The binder, an antibody Fv, covers a surface of an archaeal DUF424 domain-containing protein built from strands and neighbouring loops and helices, where hydrophobic side chains mingle with polar and acidic ones. None of these antibodies has been made or assayed; structures and binding outcomes alike are computed.

Target: MHGLRRQVPHKNMIFSKTHKSGNELLLSACDSSLIGSKLTNGEGGVIEVSENFYGNTETTPEQLLILIRSATIVNLLGQETIKAAAENKICTPENIITIQGVPHAQIFRIF

Starting binder: VH: EVQLQQSGPELVKPGASVKVSCKASGYTSTFYNIYWVKQNHGESLEWIAYINSPDGFSFYNQKFQGKATVTLDKSSSTAFMHLNSLTSEDSAVYYCARFDFGLLFWGQGTLVTVSA VL: QAVVTQESALTTSPGETVTLTCRSSTGAITTENEGNWVQEKPDHLFSGLIGVANRRNPGVPARFSGSLTGDKAVLTITGAQTEDEAIYFCALEHKQRRVFGGGTKLTVL

This is the structural model for those sequences.
Amino acid sequence: MHGLRRQVPHKNMIFSKTHKSGNELLLSACDSSLIGSKLTNGEGGVIEVSENFYGNTETTPEQLLILIRSATIVNLLGQETIKAAAENKICTPENIITIQGVPHAQIFRIF
Amino acid sequence: EVQLQQSGPELVKPGASVKVSCKASGYTSTFYNIYWVKQNHGESLEWIAYINSPDGFSFYNQKFQGKATVTLDKSSSTAFMHLNSLTSEDSAVYYCARFDFGLLFWGQGTLVTVSA
Amino acid sequence: QAVVTQESALTTSPGETVTLTCRSSTGAITTENEGNWVQEKPDHLFSGLIGVANRRNPGVPARFSGSLTGDKAVLTITGAQTEDEAIYFCALEHKQRRVFGGGTKLTVL
Repeated sequence: MHGLRRQVPHKNMIFSKTHKSGNELLLSACDSSLIGSKLTNGEGGVIEVSENFYGNTETTPEQLLILIRSATIVNLLGQETIKAAAENKICTPENIITIQGVPHAQIFRIF
Repeated sequence: EVQLQQSGPELVKPGASVKVSCKASGYTSTFYNIYWVKQNHGESLEWIAYINSPDGFSFYNQKFQGKATVTLDKSSSTAFMHLNSLTSEDSAVYYCARFDFGLLFWGQGTLVTVSA
Repeated sequence: QAVVTQESALTTSPGETVTLTCRSSTGAITTENEGNWVQEKPDHLFSGLIGVANRRNPGVPARFSGSLTGDKAVLTITGAQTEDEAIYFCALEHKQRRVFGGGTKLTVL
């Protein structure tokens, strides 16, 4: 049997996408396992974790930090994504909320 | 410069609902938050909720969960806040505020009066 | 919950420099959680003044400036004018919630 069985991912990867509007550059990044999910905050809010917003480009923690350096808005969702940012002091506990157990941060960076 | 125009004042009876609109004009980016704020009789300001334009995420003050619902129509650059089951405690001036590139821009306010 | 504290009232005179302060109950105000200064003039007219990174809103006079000093945010009006008589709110973000101070009523005599 020559079947190419899809490999089970070894771990969550980080997906990211860059969005541009005028002088603003938004970097969205999330754990790859979250794509397609709908998360609710118990307060009526819903995040649809869409590929259109978060992308499908595998991004290493090092690449993520490079992309963040030029971004004016940073939107991060997921444990691995937040860990990478927090370990490099991109976000702090004051930036982070939890939505259905998933950490989320938004950071506005103006240079 | 961003300018926000809110819908006009509302005078309603207890138990009614209102929908406040907030239309943005002038220079408008596609990456912004719309905050909704209540100004109480003592002139204090109370955050109600925000809605995020890029992903549509909304996040509420627990006090207003079930009371307020916020929505955004990107095509018309208009945000809405729906308040239900109104009581006299809901009588206030309500503001939308746009957070855009680190700056706040405010609407003129909408007076809601709930008269028993 | 986070509590944002401001002076309730200050009095100054035209031409004087006045400072308004803003403190957070959750800790120091830093570049990671700095907020906005907002002016309320009579009949509930709100305008943004100062935003992130000490940026002034369009049309705000250069006499208005923001800074972070010690653990607090500071609004400075250098050369106060009579039209600066207003209520000034500090608005901070804490865990993605917008939290307002009680406002400082500035009187210019």

Numbering runs sequentially along each chain. Antibody residues are marked heavy-chain or light-chain; all others are the target's. Each round is compared with the incumbent, the best design so far.

Round 1 pairs heavy-chain Phe31 to Ser with light-chain Glu32 to Ala, both in CDR1 loops. The ring rests against His19, Lys20, Ser21, Glu24, Leu26 and Ile73, while the glutamate grazes Thr92 and Asn95. Do these mutations improve binding?

Result: No, predicted binding is worse. The serine makes a backbone hydrogen bond to Glu24, and the alanine one to Asn95. These probably cannot replace the ring's broad packing, though neither mutation is tested alone.

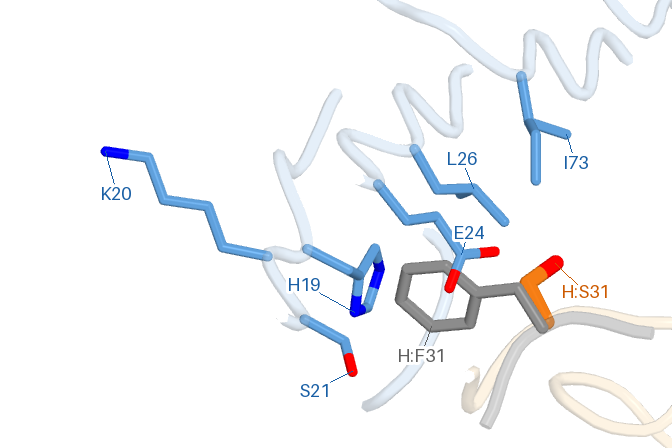
Heavy-chain Phe31 to Ser (old side chain gray, new orange) beside target His19, Glu24, Leu26 and Ile73 (blue). Each close-up shows one of several predicted models, with close polar atoms joined by dashes; the text counts only contacts that most of the models share.

Round 2 changes light-chain Lys95, in CDR3, to Glu. The lysine shares a backbone-to-backbone hydrogen bond with Glu94. If the binder carried this mutation, would binding strengthen?

Result: No, it is predicted to weaken. The bond survives, but the new negative charge may be repelled by Glu94.

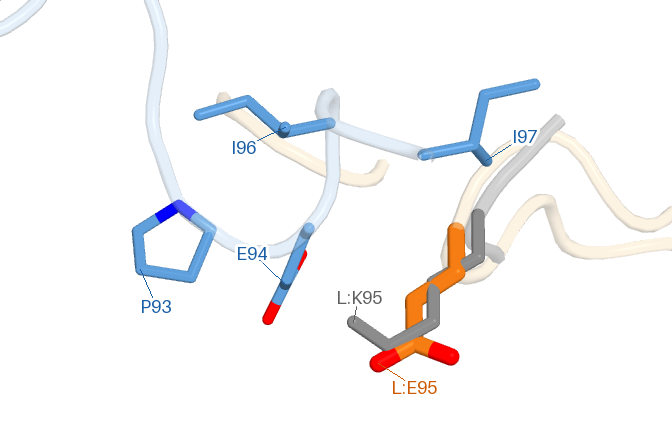
Light-chain Lys95 to Glu near target Pro93 and Glu94.

In round 3, heavy-chain Ser58, whose CDR2 backbone hydrogen-bonds to Asn41, becomes Pro. Good or bad for binding?

Result: Bad, by prediction. The bond remains, but neighbouring heavy-chain Phe57 loses Ile97 as other contacts form. Proline's rigidity may distort the loop.

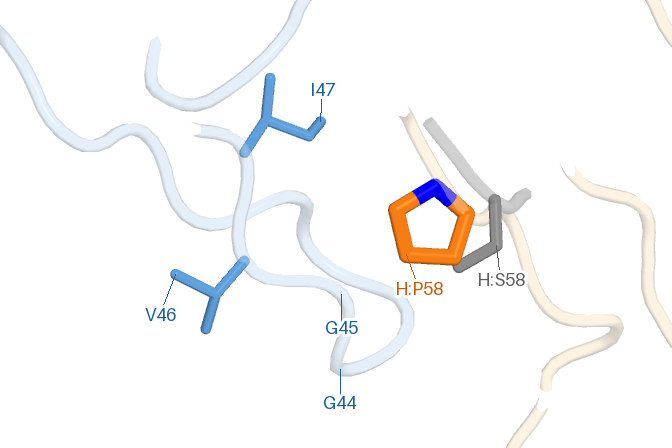
Heavy-chain Ser58 to Pro beside target Gly45 and Val46.

Round 4 takes heavy-chain Asn52, a CDR2 residue hydrogen-bonded to Gln106, to Tyr. How is the thermodynamic favourability of binding affected?

Result: It goes down in the model. Tyrosine leans on Gln106 and Phe108 but loses the hydrogen bond, suggesting that a polar partner matters more here than bulk.

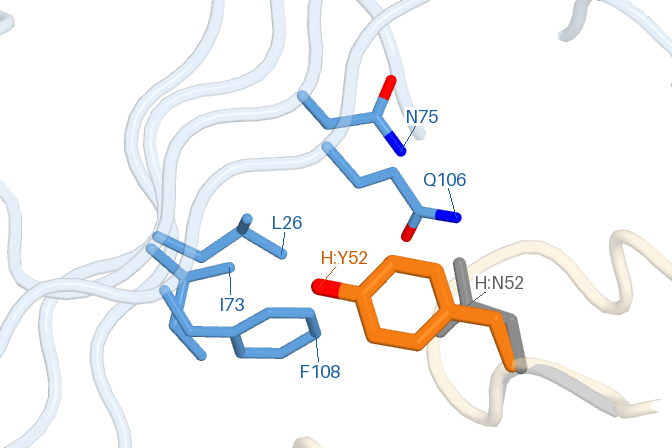
Heavy-chain Asn52 to Tyr near target Gln106 and Phe108.

Round 5 combines heavy-chain Ser29 to Lys with heavy-chain Phe57 to Thr. The serine only brushes Ser21; the phenylalanine lies against Ile47, Ile97 and Ile99. True or false: this variant binds less tightly than the incumbent?

Result: True, it is predicted to bind far less tightly, and no reliable bound arrangement emerges. Stripping the ring from the isoleucines is a plausible cause, but the lysine could contribute.

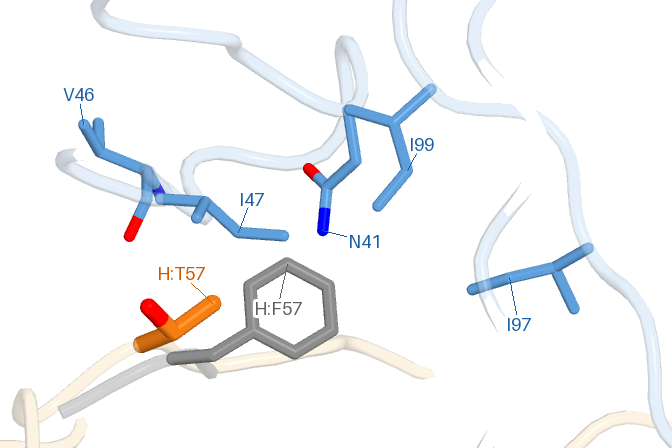
Heavy-chain Phe57 to Thr, laid onto the earlier design's pose, with target Ile47, Ile97 and Ile99.

Round 6 joins heavy-chain Pro54 to Ser with light-chain Thr26 to Asp. The proline contacts Leu26 and Phe53; the threonine skims Glu94. Does the pair improve binding?

Result: No, computed binding is worse. Serine keeps Phe53 but loses Leu26, and aspartate sits marginally against Glu94. Lost packing or like-charge repulsion could be responsible.

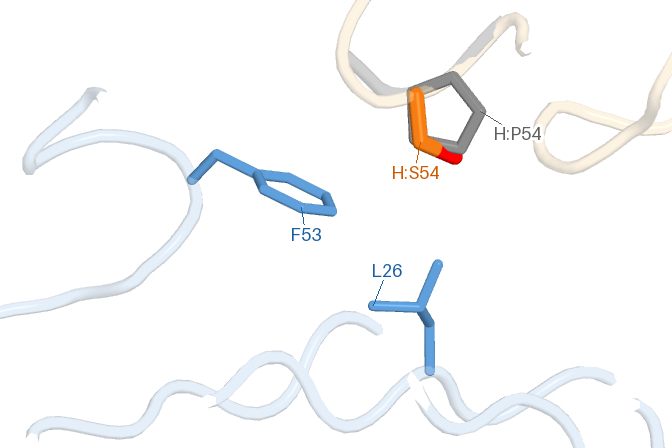
Heavy-chain Pro54 to Ser beside target Leu26 and Phe53.

In round 7, light-chain Arg55, which lies along Ile110 from CDR2, becomes Val. Would binding get stronger?

Result: No, it is expected to weaken greatly, and the model cannot place the binder with confidence. Valine may lack the necessary reach or charge, though one lost contact hardly explains so large a drop.

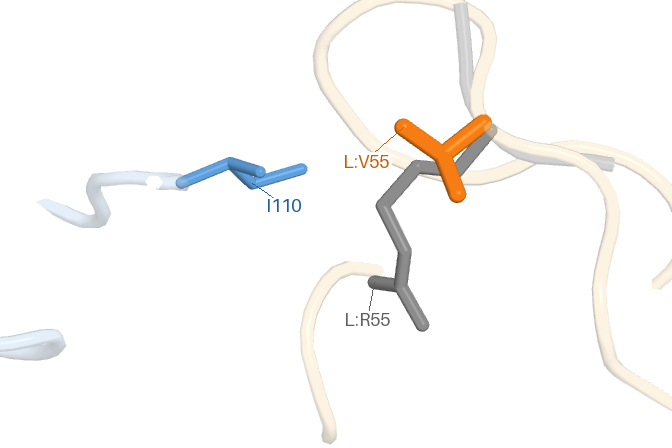
Light-chain Arg55 to Val near target Ile110.

Round 8 changes heavy-chain Asn52, the partner of Gln106, to Gln. Good or bad for binding?

Result: Good, according to the prediction, and this becomes the incumbent. Glutamine keeps the hydrogen bond, and light-chain Gln96 adds another to Gln106, although nearby contacts with Leu26, Asn75 and Ile97 lapse. Unlike tyrosine, the longer amide seems to add reach while preserving the polar pairing.

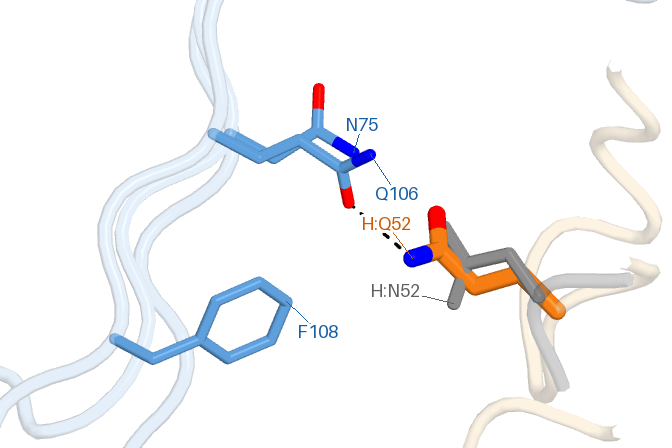
Heavy-chain Asn52 to Gln with target Asn75, Gln106 and Phe108.

Round 9 turns light-chain His94, a CDR3 residue hydrogen-bonded to Glu94, into Asn. What happens to the favourability of binding?

Result: It is computed to fall. Asparagine keeps the bond, but heavy-chain Tyr50 and light-chain Gln96 release Gln106 as heavy-chain Asn33 engages it. That rearrangement may be the cost.

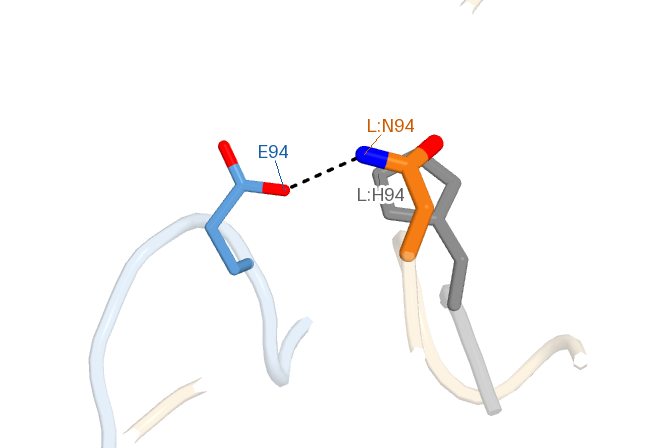
Light-chain His94 to Asn beside target Glu94.

Round 10 couples heavy-chain Phe57 to Tyr with light-chain Glu93 to Asp. The phenylalanine now contacts Val46, Ile47, Ile99 and His104; the glutamate just reaches Phe108. True or false: binding is looser than the incumbent's?

Result: True, far looser by prediction, with no dependable placement on the target. A hydroxyl may fit poorly in this largely hydrophobic patch, but the two effects cannot be separated.

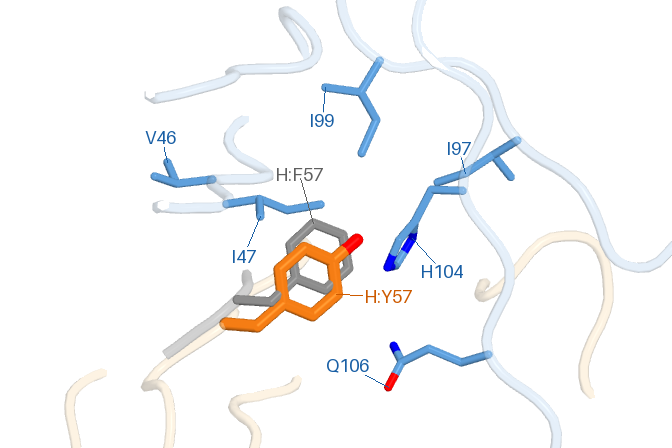
Heavy-chain Phe57 to Tyr among target Val46, Ile47, Ile99 and His104.

In round 11, heavy-chain Gly102, a CDR3 residue with no lasting target contact, becomes Pro. Does this improve binding?

Result: No, predicted binding stays about the same, so the incumbent stands. Proline grazes Ile110, and heavy-chain Phe101 trades Glu24 for Phe108 and Arg109. Gains and losses apparently cancel.

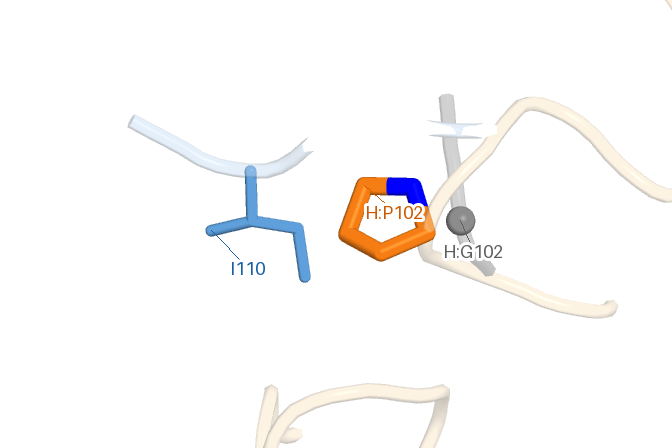
Heavy-chain Gly102 to Pro near target Ile110.

Round 12 changes heavy-chain Phe101, which touches Glu24 and Ile110, to Gly. Would the binder hold more strongly?

Result: No, modelled binding is roughly unchanged, and the mutation is set aside. Glycine scarcely reaches either residue, but heavy-chain Asp100 no longer sits close to Glu24. Less repulsion may offset the lost packing.

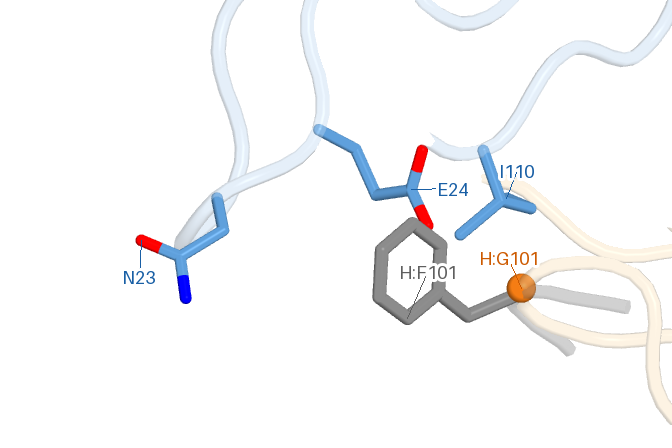
Heavy-chain Phe101 to Gly beside target Glu24 and Ile110.

Round 13 combines heavy-chain Asp55 to Asn with heavy-chain Gly102 to Pro. The aspartate rests on Phe53; the glycine has no persistent partner. Good or bad for binding?

Result: Good, in the model, and both mutations enter the incumbent. Asparagine stays on Phe53, proline makes no stable contact, and heavy-chain Gln52 gains hydrogen bonds to Asn75 and His104. Since proline alone was neutral, removing a charge beside an aromatic ring may be what helps, though the two could act together.

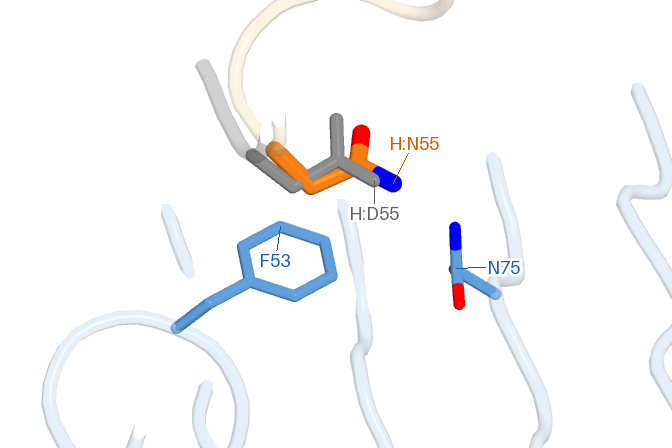
Heavy-chain Asp55 to Asn with target Phe53 and Asn75.

Round 14 takes heavy-chain Phe59, now nestled against Ile47, Ile97, Ile99 and His104, to Gln. How does the favourability of binding respond?

Result: It drops steeply in the prediction. The binder shifts, and glutamine only skims Asn41 and Ile97. A flexible polar side chain seems a poor cover for the isoleucines.

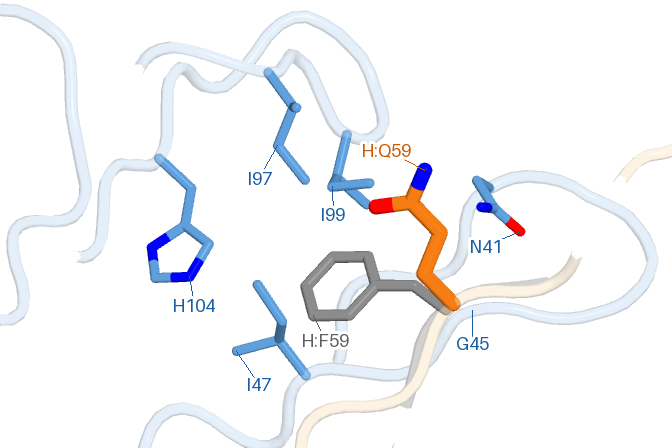
Heavy-chain Phe59 to Gln near target Ile47, Ile97, Ile99 and His104.

In round 15, heavy-chain Ser58 becomes Thr. The serine hydrogen-bonds to Asn41 and the backbone of Val46. True or false: this variant binds less tightly?

Result: False; predicted binding is roughly equal, and serine stays. Threonine retains both bonds and adds a backbone bond to Val46, to no clear benefit. It probably preserves a loop shape that proline disturbed.

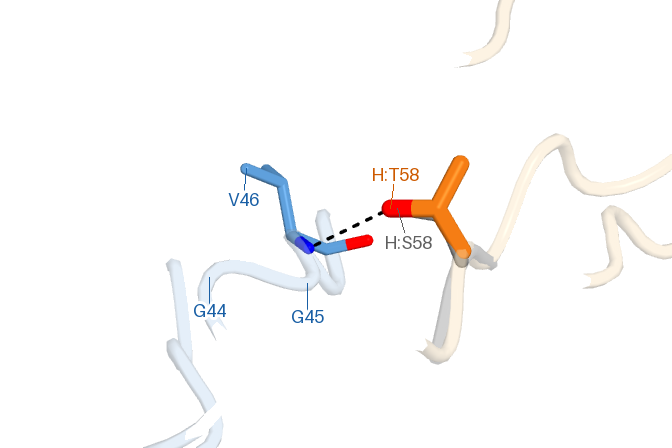
Heavy-chain Ser58 to Thr beside target Gly45 and Val46.

Round 16 changes heavy-chain Phe57, currently against Ile47, Tyr54 and His104, to Val. Does this improve binding?

Result: No, computed binding is much worse. Valine reaches only Ile47, and heavy-chain Phe59 loses that residue. Hydrophobicity alone appears insufficient without the ring's size and shape.

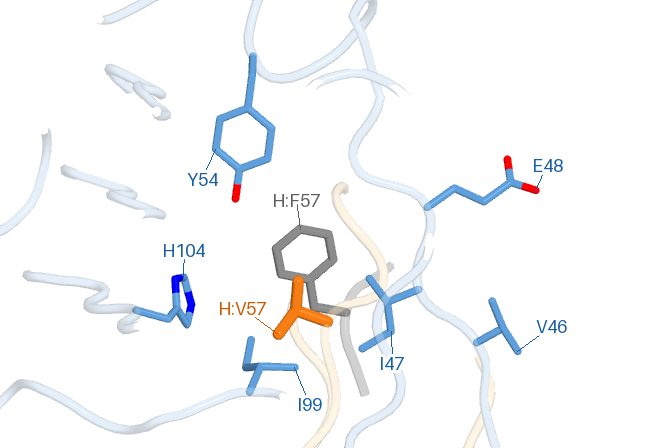
Heavy-chain Phe57 to Val near target Ile47, Tyr54 and His104.

Round 17 tries heavy-chain Phe101 to Gly on the present incumbent, where the ring contacts Phe108, Arg109 and Ile110. Would binding get stronger?

Result: Yes, it is predicted to strengthen, making this the incumbent. Glycine hardly touches the target, but heavy-chain Pro102 settles on Ile110, heavy-chain Asn33 meets Phe108, and light-chain Arg55 hydrogen-bonds to the backbone of Phe111. Removing the ring may let these residues approach, a benefit not seen before round 13's mutations.

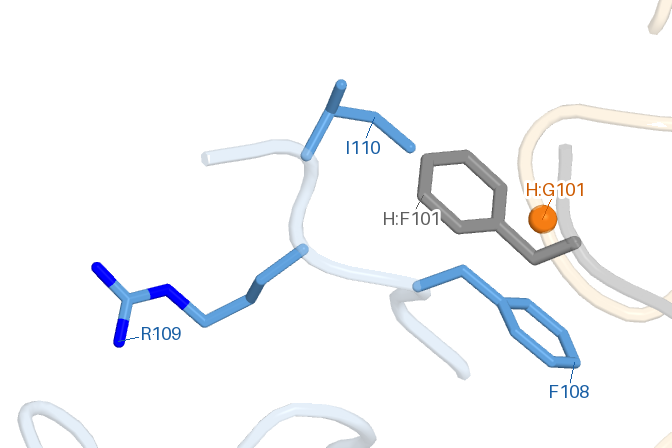
Heavy-chain Phe101 to Gly with target Phe108, Arg109 and Ile110.

The best design overall carries heavy-chain Asn52 to Gln, Asp55 to Asn, Phe101 to Gly and Gly102 to Pro. It is predicted to bind far better than the starting antibody, with a confidently modelled interface.

Its sequence: VH: EVQLQQSGPELVKPGASVKVSCKASGYTSTFYNIYWVKQNHGESLEWIAYIQSPNGFSFYNQKFQGKATVTLDKSSSTAFMHLNSLTSEDSAVYYCARFDGPLLFWGQGTLVTVSA VL: QAVVTQESALTTSPGETVTLTCRSSTGAITTENEGNWVQEKPDHLFSGLIGVANRRNPGVPARFSGSLTGDKAVLTITGAQTEDEAIYFCALEHKQRRVFGGGTKLTVL

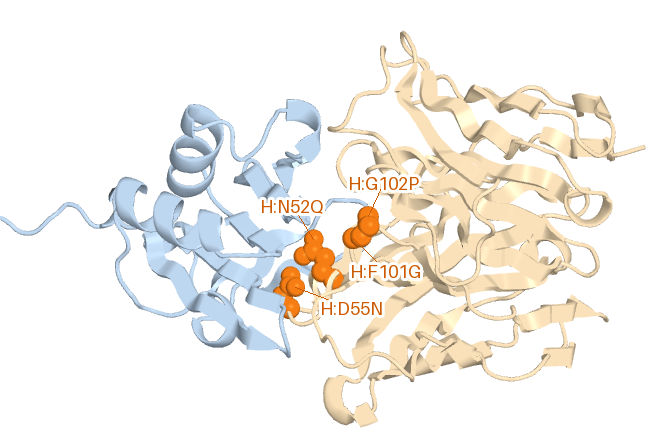
The whole final complex, with the target pale blue, the binder pale orange and side chains that differ from the start as orange spheres.

Above all, the predictions favor phenylalanines at heavy-chain 57 and 59, covering the patch around Ile47, Ile97 and Ile99, and probably at heavy-chain 31, over Leu26 and Ile73. They favor glutamine at heavy-chain 52 for Asn75, His104 and Gln106, and serine or threonine at heavy-chain 58. Neutral asparagine at heavy-chain 55, against Phe53, does well in combination with glycine and proline at heavy-chain 101 and 102, near Ile110. The light chain is best left with Arg55, His94 and Lys95.

The predictions discourage smaller or more polar replacements for the rings on the isoleucine patch, tyrosine at heavy-chain 52, proline at heavy-chain 58, and added negative charge near the target's Glu94.